Our target was a serine aminopeptidase of the S33 family from Bacillota, or possibly one domain of it. The site took in its N-terminal strand, a nearby loop and one face of a helix, and the binder was a nanobody. Every structure and every change in binding that follows came from computation, and none was measured.

The target sequence: MYINEYGNPNNPKLILLAPMMISGANLYDLMSPYLKGDYFIIAPDQGGHGKAGAYISADDEYRQLKSYLTDKDYKDIKLVYGASLGVAVAWRLFWDSDFNLERAWFDGVIIFLGDITIRKMMVSLLFLCL

The starting nanobody: EVQLVESGGGLVQPGGSLRLSCAASGFTFSYYSMSWVRQAPGKGLEWIGRIYSGGSTDYNPSLKSLVTISRDNSKNTLYLQMNSLRAEDTATYYCAKNPLYTVRGDDGLDGIDYWGQGTTVTVSS

Backbone model:
Amino acid sequence: MYINEYGNPNNPKLILLAPMMISGANLYDLMSPYLKGDYFIIAPDQGGHGKAGAYISADDEYRQLKSYLTDKDYKDIKLVYGASLGVAVAWRLFWDSDFNLERAWFDGVIIFLGDITIRKMMVSLLFLCL
Amino acid sequence: EVQLVESGGGLVQPGGSLRLSCAASGFTFSYYSMSWVRQAPGKGLEWIGRIYSGGSTDYNPSLKSLVTISRDNSKNTLYLQMNSLRAEDTATYYCAKNPLYTVRGDDGLDGIDYWGQGTTVTVSS
């Protein structure tokens, strides 16, 4: 798993989990213009992106994410966002009692199918609810 | 217990070649990225490169033309092939275990969990 980090580590943690065909960096680029406030954003590149290795399963992807969060002592998470296949990993984090998760947002393909105005509004509403 | 044992060091003439090995035990070798690191006498640590569990590699740009990292997951063994060796390549060479993840923008030394004892390579005429 190849981890992209954005912002100050002392800020509240946001985890962005992209579908397999979209990198964590690309998901960050789509969402960051609508972000209001100071956050530490963790946007992993899942399996199938060059340095991330092969995708095997959602369990393997979560094991890798959990290893990162545990080693960094990132226990308090303000939001996990999962889009499409990223929901499988976000769901595992939601049920893991090792972490203090305030909110989980599970998204279908709406961000990638709608026009730019609808997508902008949905991302803005997500961050207003933080 | 995680153990990393380097071997294959010794004296080699300038322009020569050498292959280092690292025997790994105490963890599931095939799950982890592995690194080679060296320390020249009186110098700091220098990251040589990394091999991911799937076999892809990432090298220190200054060493990329001189080194090749490979692995044999069936033998739990990491390899470093060095060619066209120079006197400045005299160092102790360490095998290192990476975490299951890599953070973008980290230098190759960040996040290394475990180190071997090292094997010494001396390049001298």

At the start, the nanobody's CDR3 lay along the target strand, with Thr102 and Arg104 making backbone hydrogen bonds to it. Leu100, Tyr101 and Val103 of that loop met the target helix, while Tyr52 and Asp58 of CDR2 engaged target Lys51.

We begin with D58F + V103A, whose predicted binding was judged worse than the start's. Asp58 had formed a salt bridge with target Lys51, and Val103 had rested against target Glu5 and Tyr68. No reliable pose emerged, and losing either the charge or the bulk could have been responsible.

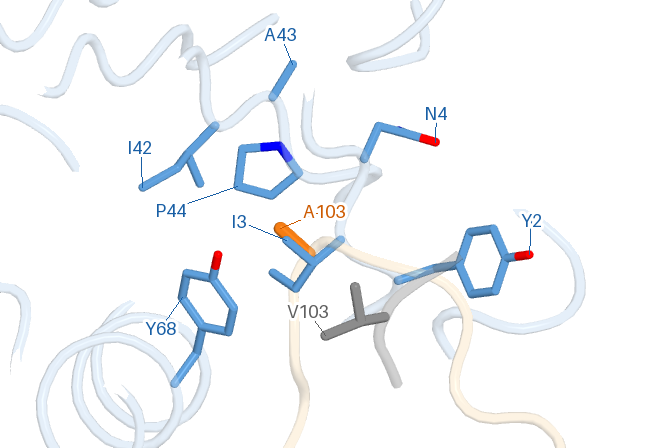
V103A overlaid on the earlier pose, with the old side chain gray, the new one orange, and target residues including Ile3 and Tyr68 blue. In every panel, a dashed line is a polar contact in that particular model; the text counts only contacts that most of the models share.

With L100F + V103N, the modelled interaction was weakened. Leu100 had lain against target Arg63, Gln64 and Ser67. The new pose was uncertain, though both designs so far hinted that Val103 suited its place beside target Tyr68.

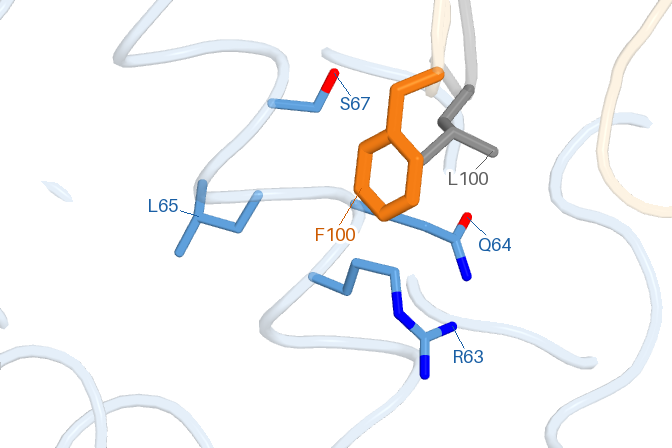
L100F overlaid on the earlier pose, near target Arg63, Gln64 and Ser67.

For L100P + T102I + R104K, predicted affinity was higher, and this became the running best. Pro100 still met target Gln64 and Ser67, and Ile102 kept the backbone bonds to target Met1 and Ile3. Lys104 held on to target Tyr2 and Ile3 but gave up arginine's bonds to Asn4 and Tyr6. Elsewhere, binder Tyr31 reached target Ile56, and binder Asp106 paired with target Lys72, although it also neared the like-charged Glu5. Rigid proline and strand-favoring isoleucine may have steadied the loop.

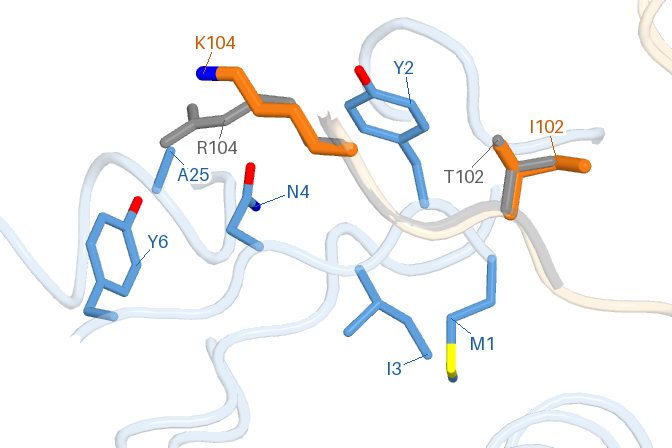
R104K and T102I beside target Met1, Tyr2, Ile3 and Asn4.

Adding S53A + G111Q would probably improve binding, the prediction said, so both swaps were kept. Ala53 only grazed target Gly53, as serine had, and binder position 111 still had no lasting contact. Pro100 traded its contact with target Ser67 for a backbone bond to target Met1, so the benefit may have been indirect.

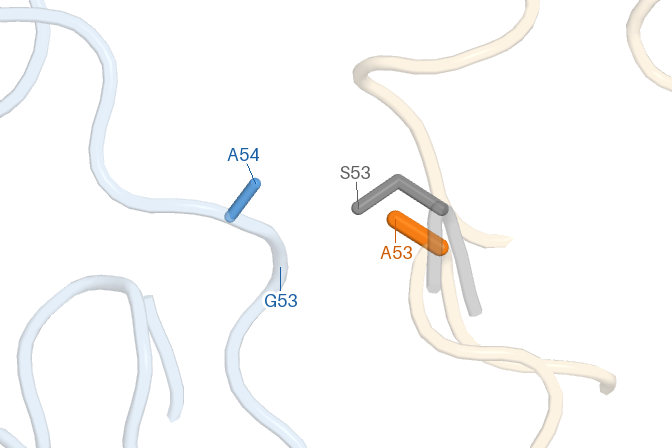
S53A near target Gly53 and Ala54.

P100L + I102T + K104H was compared with the running best, and its predicted binding was judged far worse. All three positions had made backbone bonds to the target strand, and now the nanobody could not be placed with confidence. Two swaps restored starting residues, but their effect could not be separated from the histidine's.

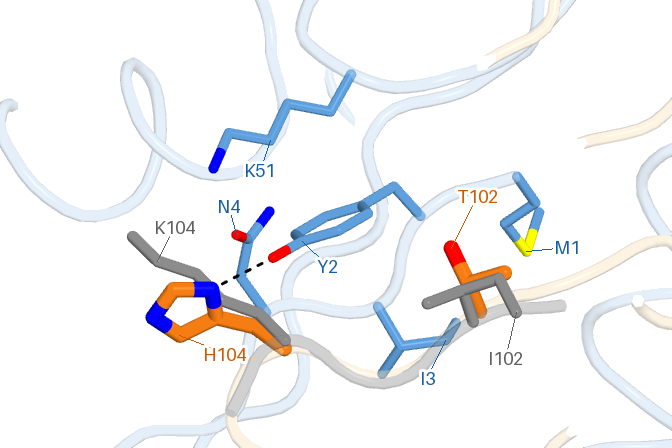
K104H and I102T beside target Met1, Tyr2 and Ile3.

In Y101V + K104M, the computed interaction was greatly weakened, leaving no dependable pose. Tyr101 had nestled among target Ile3, Ser67 and Tyr68 and hydrogen-bonded to Asp71. Valine lacked both that reach and the hydroxyl, a plausible cost, although replacing Lys104 beside target Tyr2 may also have mattered.

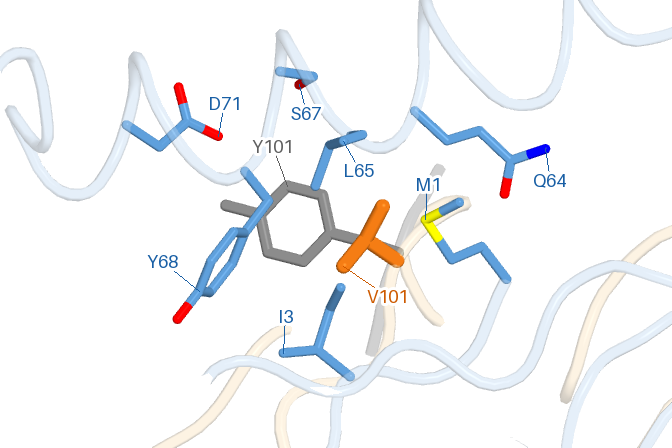
Y101V among target Ile3, Ser67, Tyr68 and Asp71.

For D58K + I102M + D106L, predicted affinity was far lower, and the pose was unresolved. Asp58 and Asp106 had paired with target Lys51 and Lys72. Reversing one charge and removing the other presumably cost those salt bridges, while methionine replaced a beta-branched residue along the target strand.

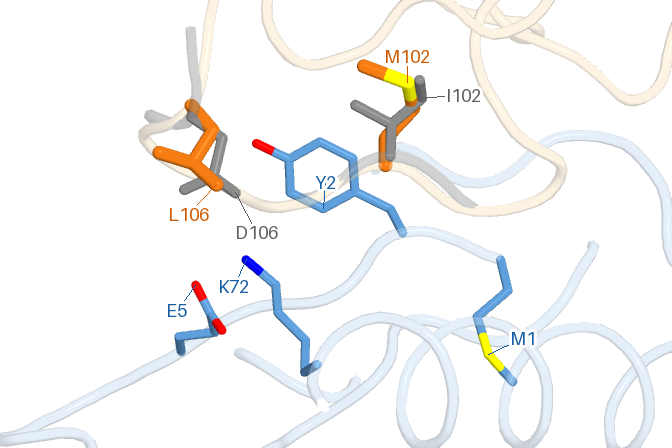
I102M and D106L with target Met1, Tyr2, Glu5 and Lys72.

Had Y52D + S56Y + Y101D been made, binding would be expected to suffer badly. Tyr52 had leaned on target Tyr2 and Lys51, and Ser56 had only brushed that lysine. No convincing pose remained. Two aromatic contact residues were gone, and Asp101 might also have been repelled by target Asp71.

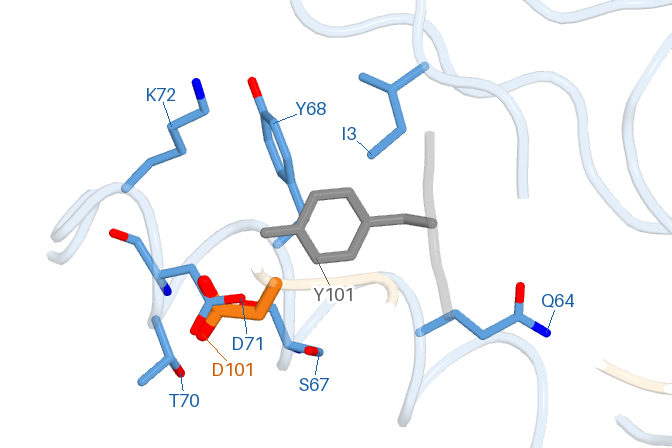
Y101D overlaid on the earlier pose, near target Ser67, Tyr68 and Asp71.

Predicted affinity for P99K + K104S + D110A went down. Ser104 kept the strand contacts and added a hydrogen bond to the backbone of target Ile3, while Lys99 scarcely reached target Asp71 and position 110 stayed unengaged. However, Tyr52 and Asp58 lost target Lys51, and Pro100 lost its bond to target Met1. Those losses probably outweighed the local gain.

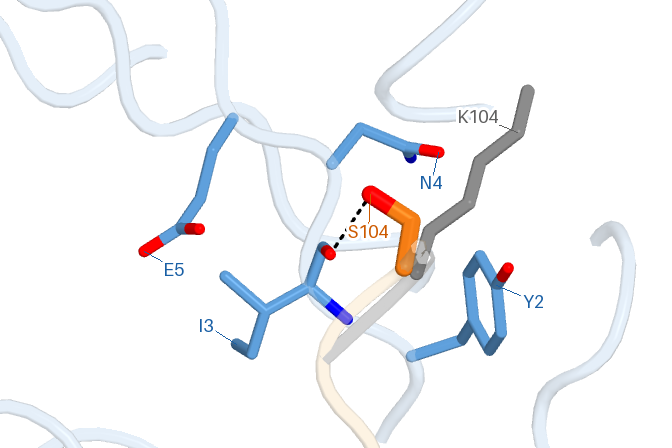
K104S beside target Tyr2, Ile3, Asn4 and Glu5.

Next came Y52E + S56P + Y101V, with computed binding judged far worse and no trustworthy pose. Again, the rings facing target Lys51 and the helix were removed together, and proline may have distorted CDR2 as well.

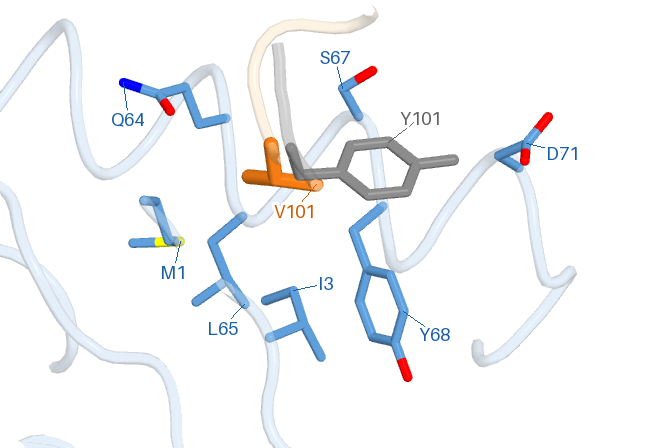
Y101V near target Gln64, Ser67, Tyr68 and Asp71.

With Y52H + Y101L, the modelled interaction was sharply weakened. Histidine retained a ring and leucine was hydrophobic, yet no clear pose formed. Leucine could not bond to target Asp71 as tyrosine had, suggesting that hydrophobicity alone might not suffice there.

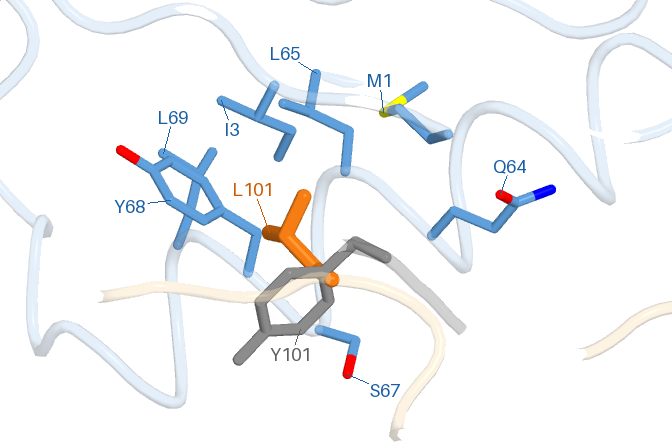
Y101L overlaid on the earlier pose, near target Ile3, Gln64 and Tyr68.

For Y52F + P100M + I102L, predicted affinity was lower. Phe52 and Leu102 kept their predecessors' contacts, but Met100 lost the backbone bond to target Met1. Asp58 also lost its salt bridge to target Lys51, and Tyr101 its packing against target Asp71, so the swaps may have shifted the wider fit.

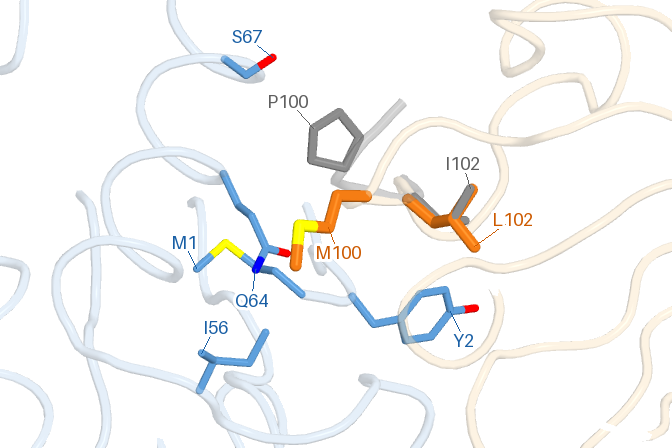
I102L and P100M with target Met1, Tyr2 and Gln64.

If G105N + G108P were made, binding was expected to improve, and this design became the running best. Neither position held the target before or after. Tyr31 gained contact with target Ala54, and Tyr101 exchanged packing on target Asp71 for Gln64. Replacing flexible glycines may have helped CDR3 hold its bound shape.

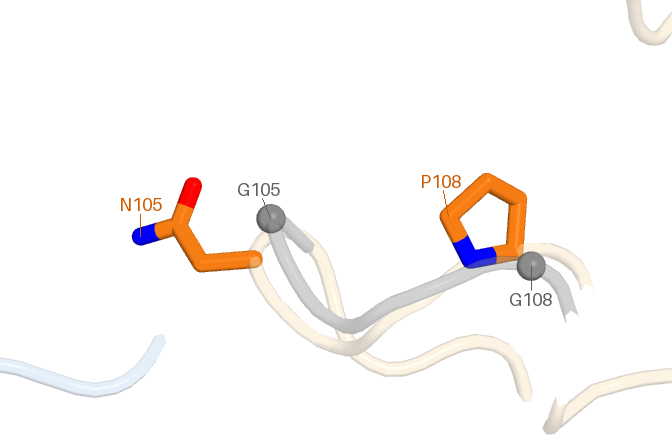
G105N and G108P, with no target residue close enough to draw.

Predicted affinity for G54N + P99Q + D110L went up, and all three swaps were carried forward. Where glycine had made no lasting contact, Asn54 hydrogen-bonded to the backbone of target Gly50, a natural partner for an amide. Binder positions 99 and 110 remained unengaged, so the new bond was the most visible explanation, though it was not isolated.

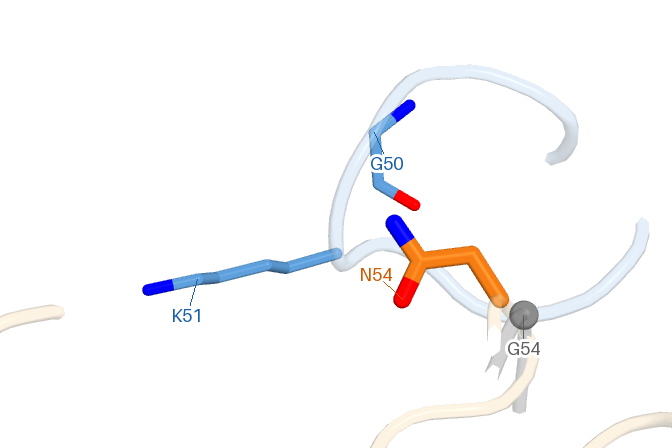
G54N beside target Gly50 and Lys51.

Y31M + Y52W + K104N was set against this running best, and its predicted binding was judged far worse. Met31 still touched target Ile56 but lost tyrosine's packing and backbone bond with target Ala54. Trp52 kept the same partners, Asn104 added contacts with target Asn4 and Glu5, and Val103 reached target Ile3. Those additions apparently could not offset a looser hold on the target loop or the bulkier ring.

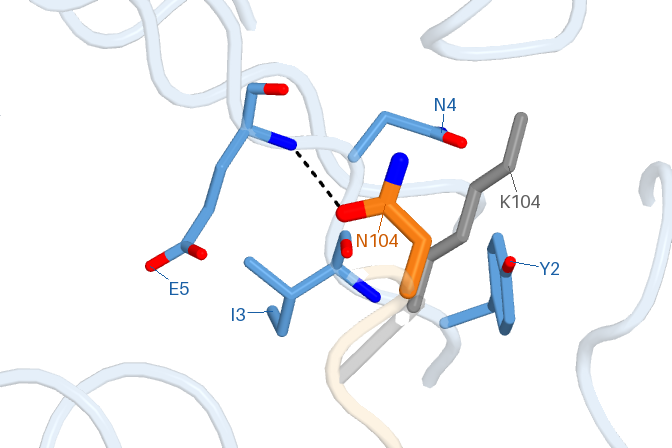
K104N beside target Tyr2, Ile3, Asn4 and Glu5.

In Y52F + S56R + I102L, the computed interaction was greatly weakened. Phe52 and Leu102 preserved the old contacts, and Arg56 merely skimmed target Gly50 and Lys51. Repulsion from that lysine was possible, but the contacts did not explain so large a drop.

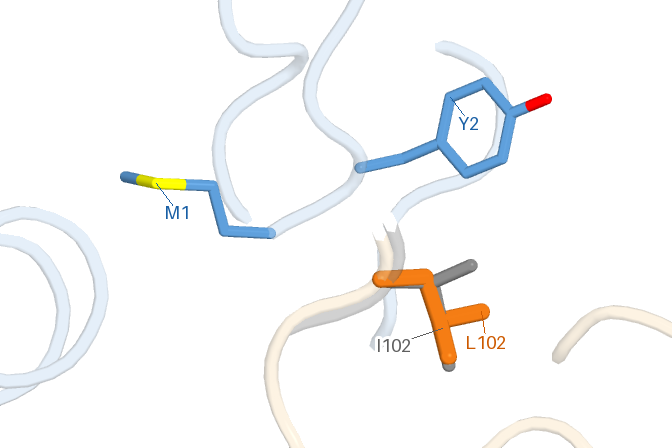
I102L beside target Met1 and Tyr2.

For N54G + L110A, predicted affinity was far lower. Gly54 lost the bond to target Gly50, while neither leucine nor alanine at 110 made steady contact. This again pointed toward Asn54, though position 110 had changed alongside it both times.

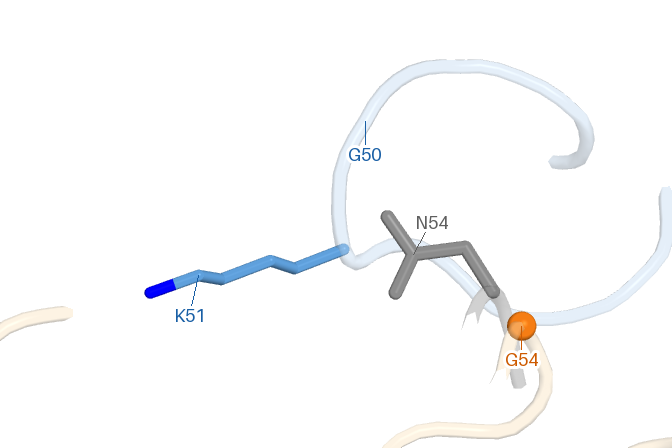
N54G beside target Gly50 and Lys51.

The best design overall therefore carried S53A + G54N + P99Q + L100P + T102I + R104K + G105N + G108P + D110L + G111Q. It was predicted to bind far better than the start, with a confidently modelled interface.

Its sequence: EVQLVESGGGLVQPGGSLRLSCAASGFTFSYYSMSWVRQAPGKGLEWIGRIYANGSTDYNPSLKSLVTISRDNSKNTLYLQMNSLRAEDTATYYCAKNQPYIVKNDDPLLQIDYWGQGTTVTVSS

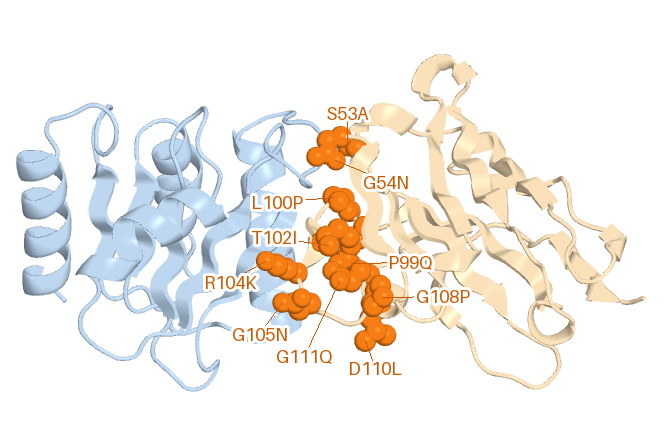
The final complex, with the target pale blue, the binder pale orange and the side chains that differ from the start as orange spheres.

So what did this target want? The predictions favored a CDR3 paired backbone to backbone with the target's first strand, with beta-branched Ile102 and long Lys104 against target Tyr2. Toward the helix, they favored compact Pro100 and Val103 around Tyr101, which offered a broad ring and a hydrogen bond to target Asp71. At the target loop, they favored tyrosines at binder positions 31 and 52 and an amide at 54. Acidic residues at 58 and 106 matched target Lys51 and Lys72, and fewer glycines in CDR3 seemed helpful.

The predictions went against designs that replaced those tyrosines or acids, exchanged Ile102 or Val103, or put positive charge near target Lys51. Because the swaps always came in groups, each preference remained an inference.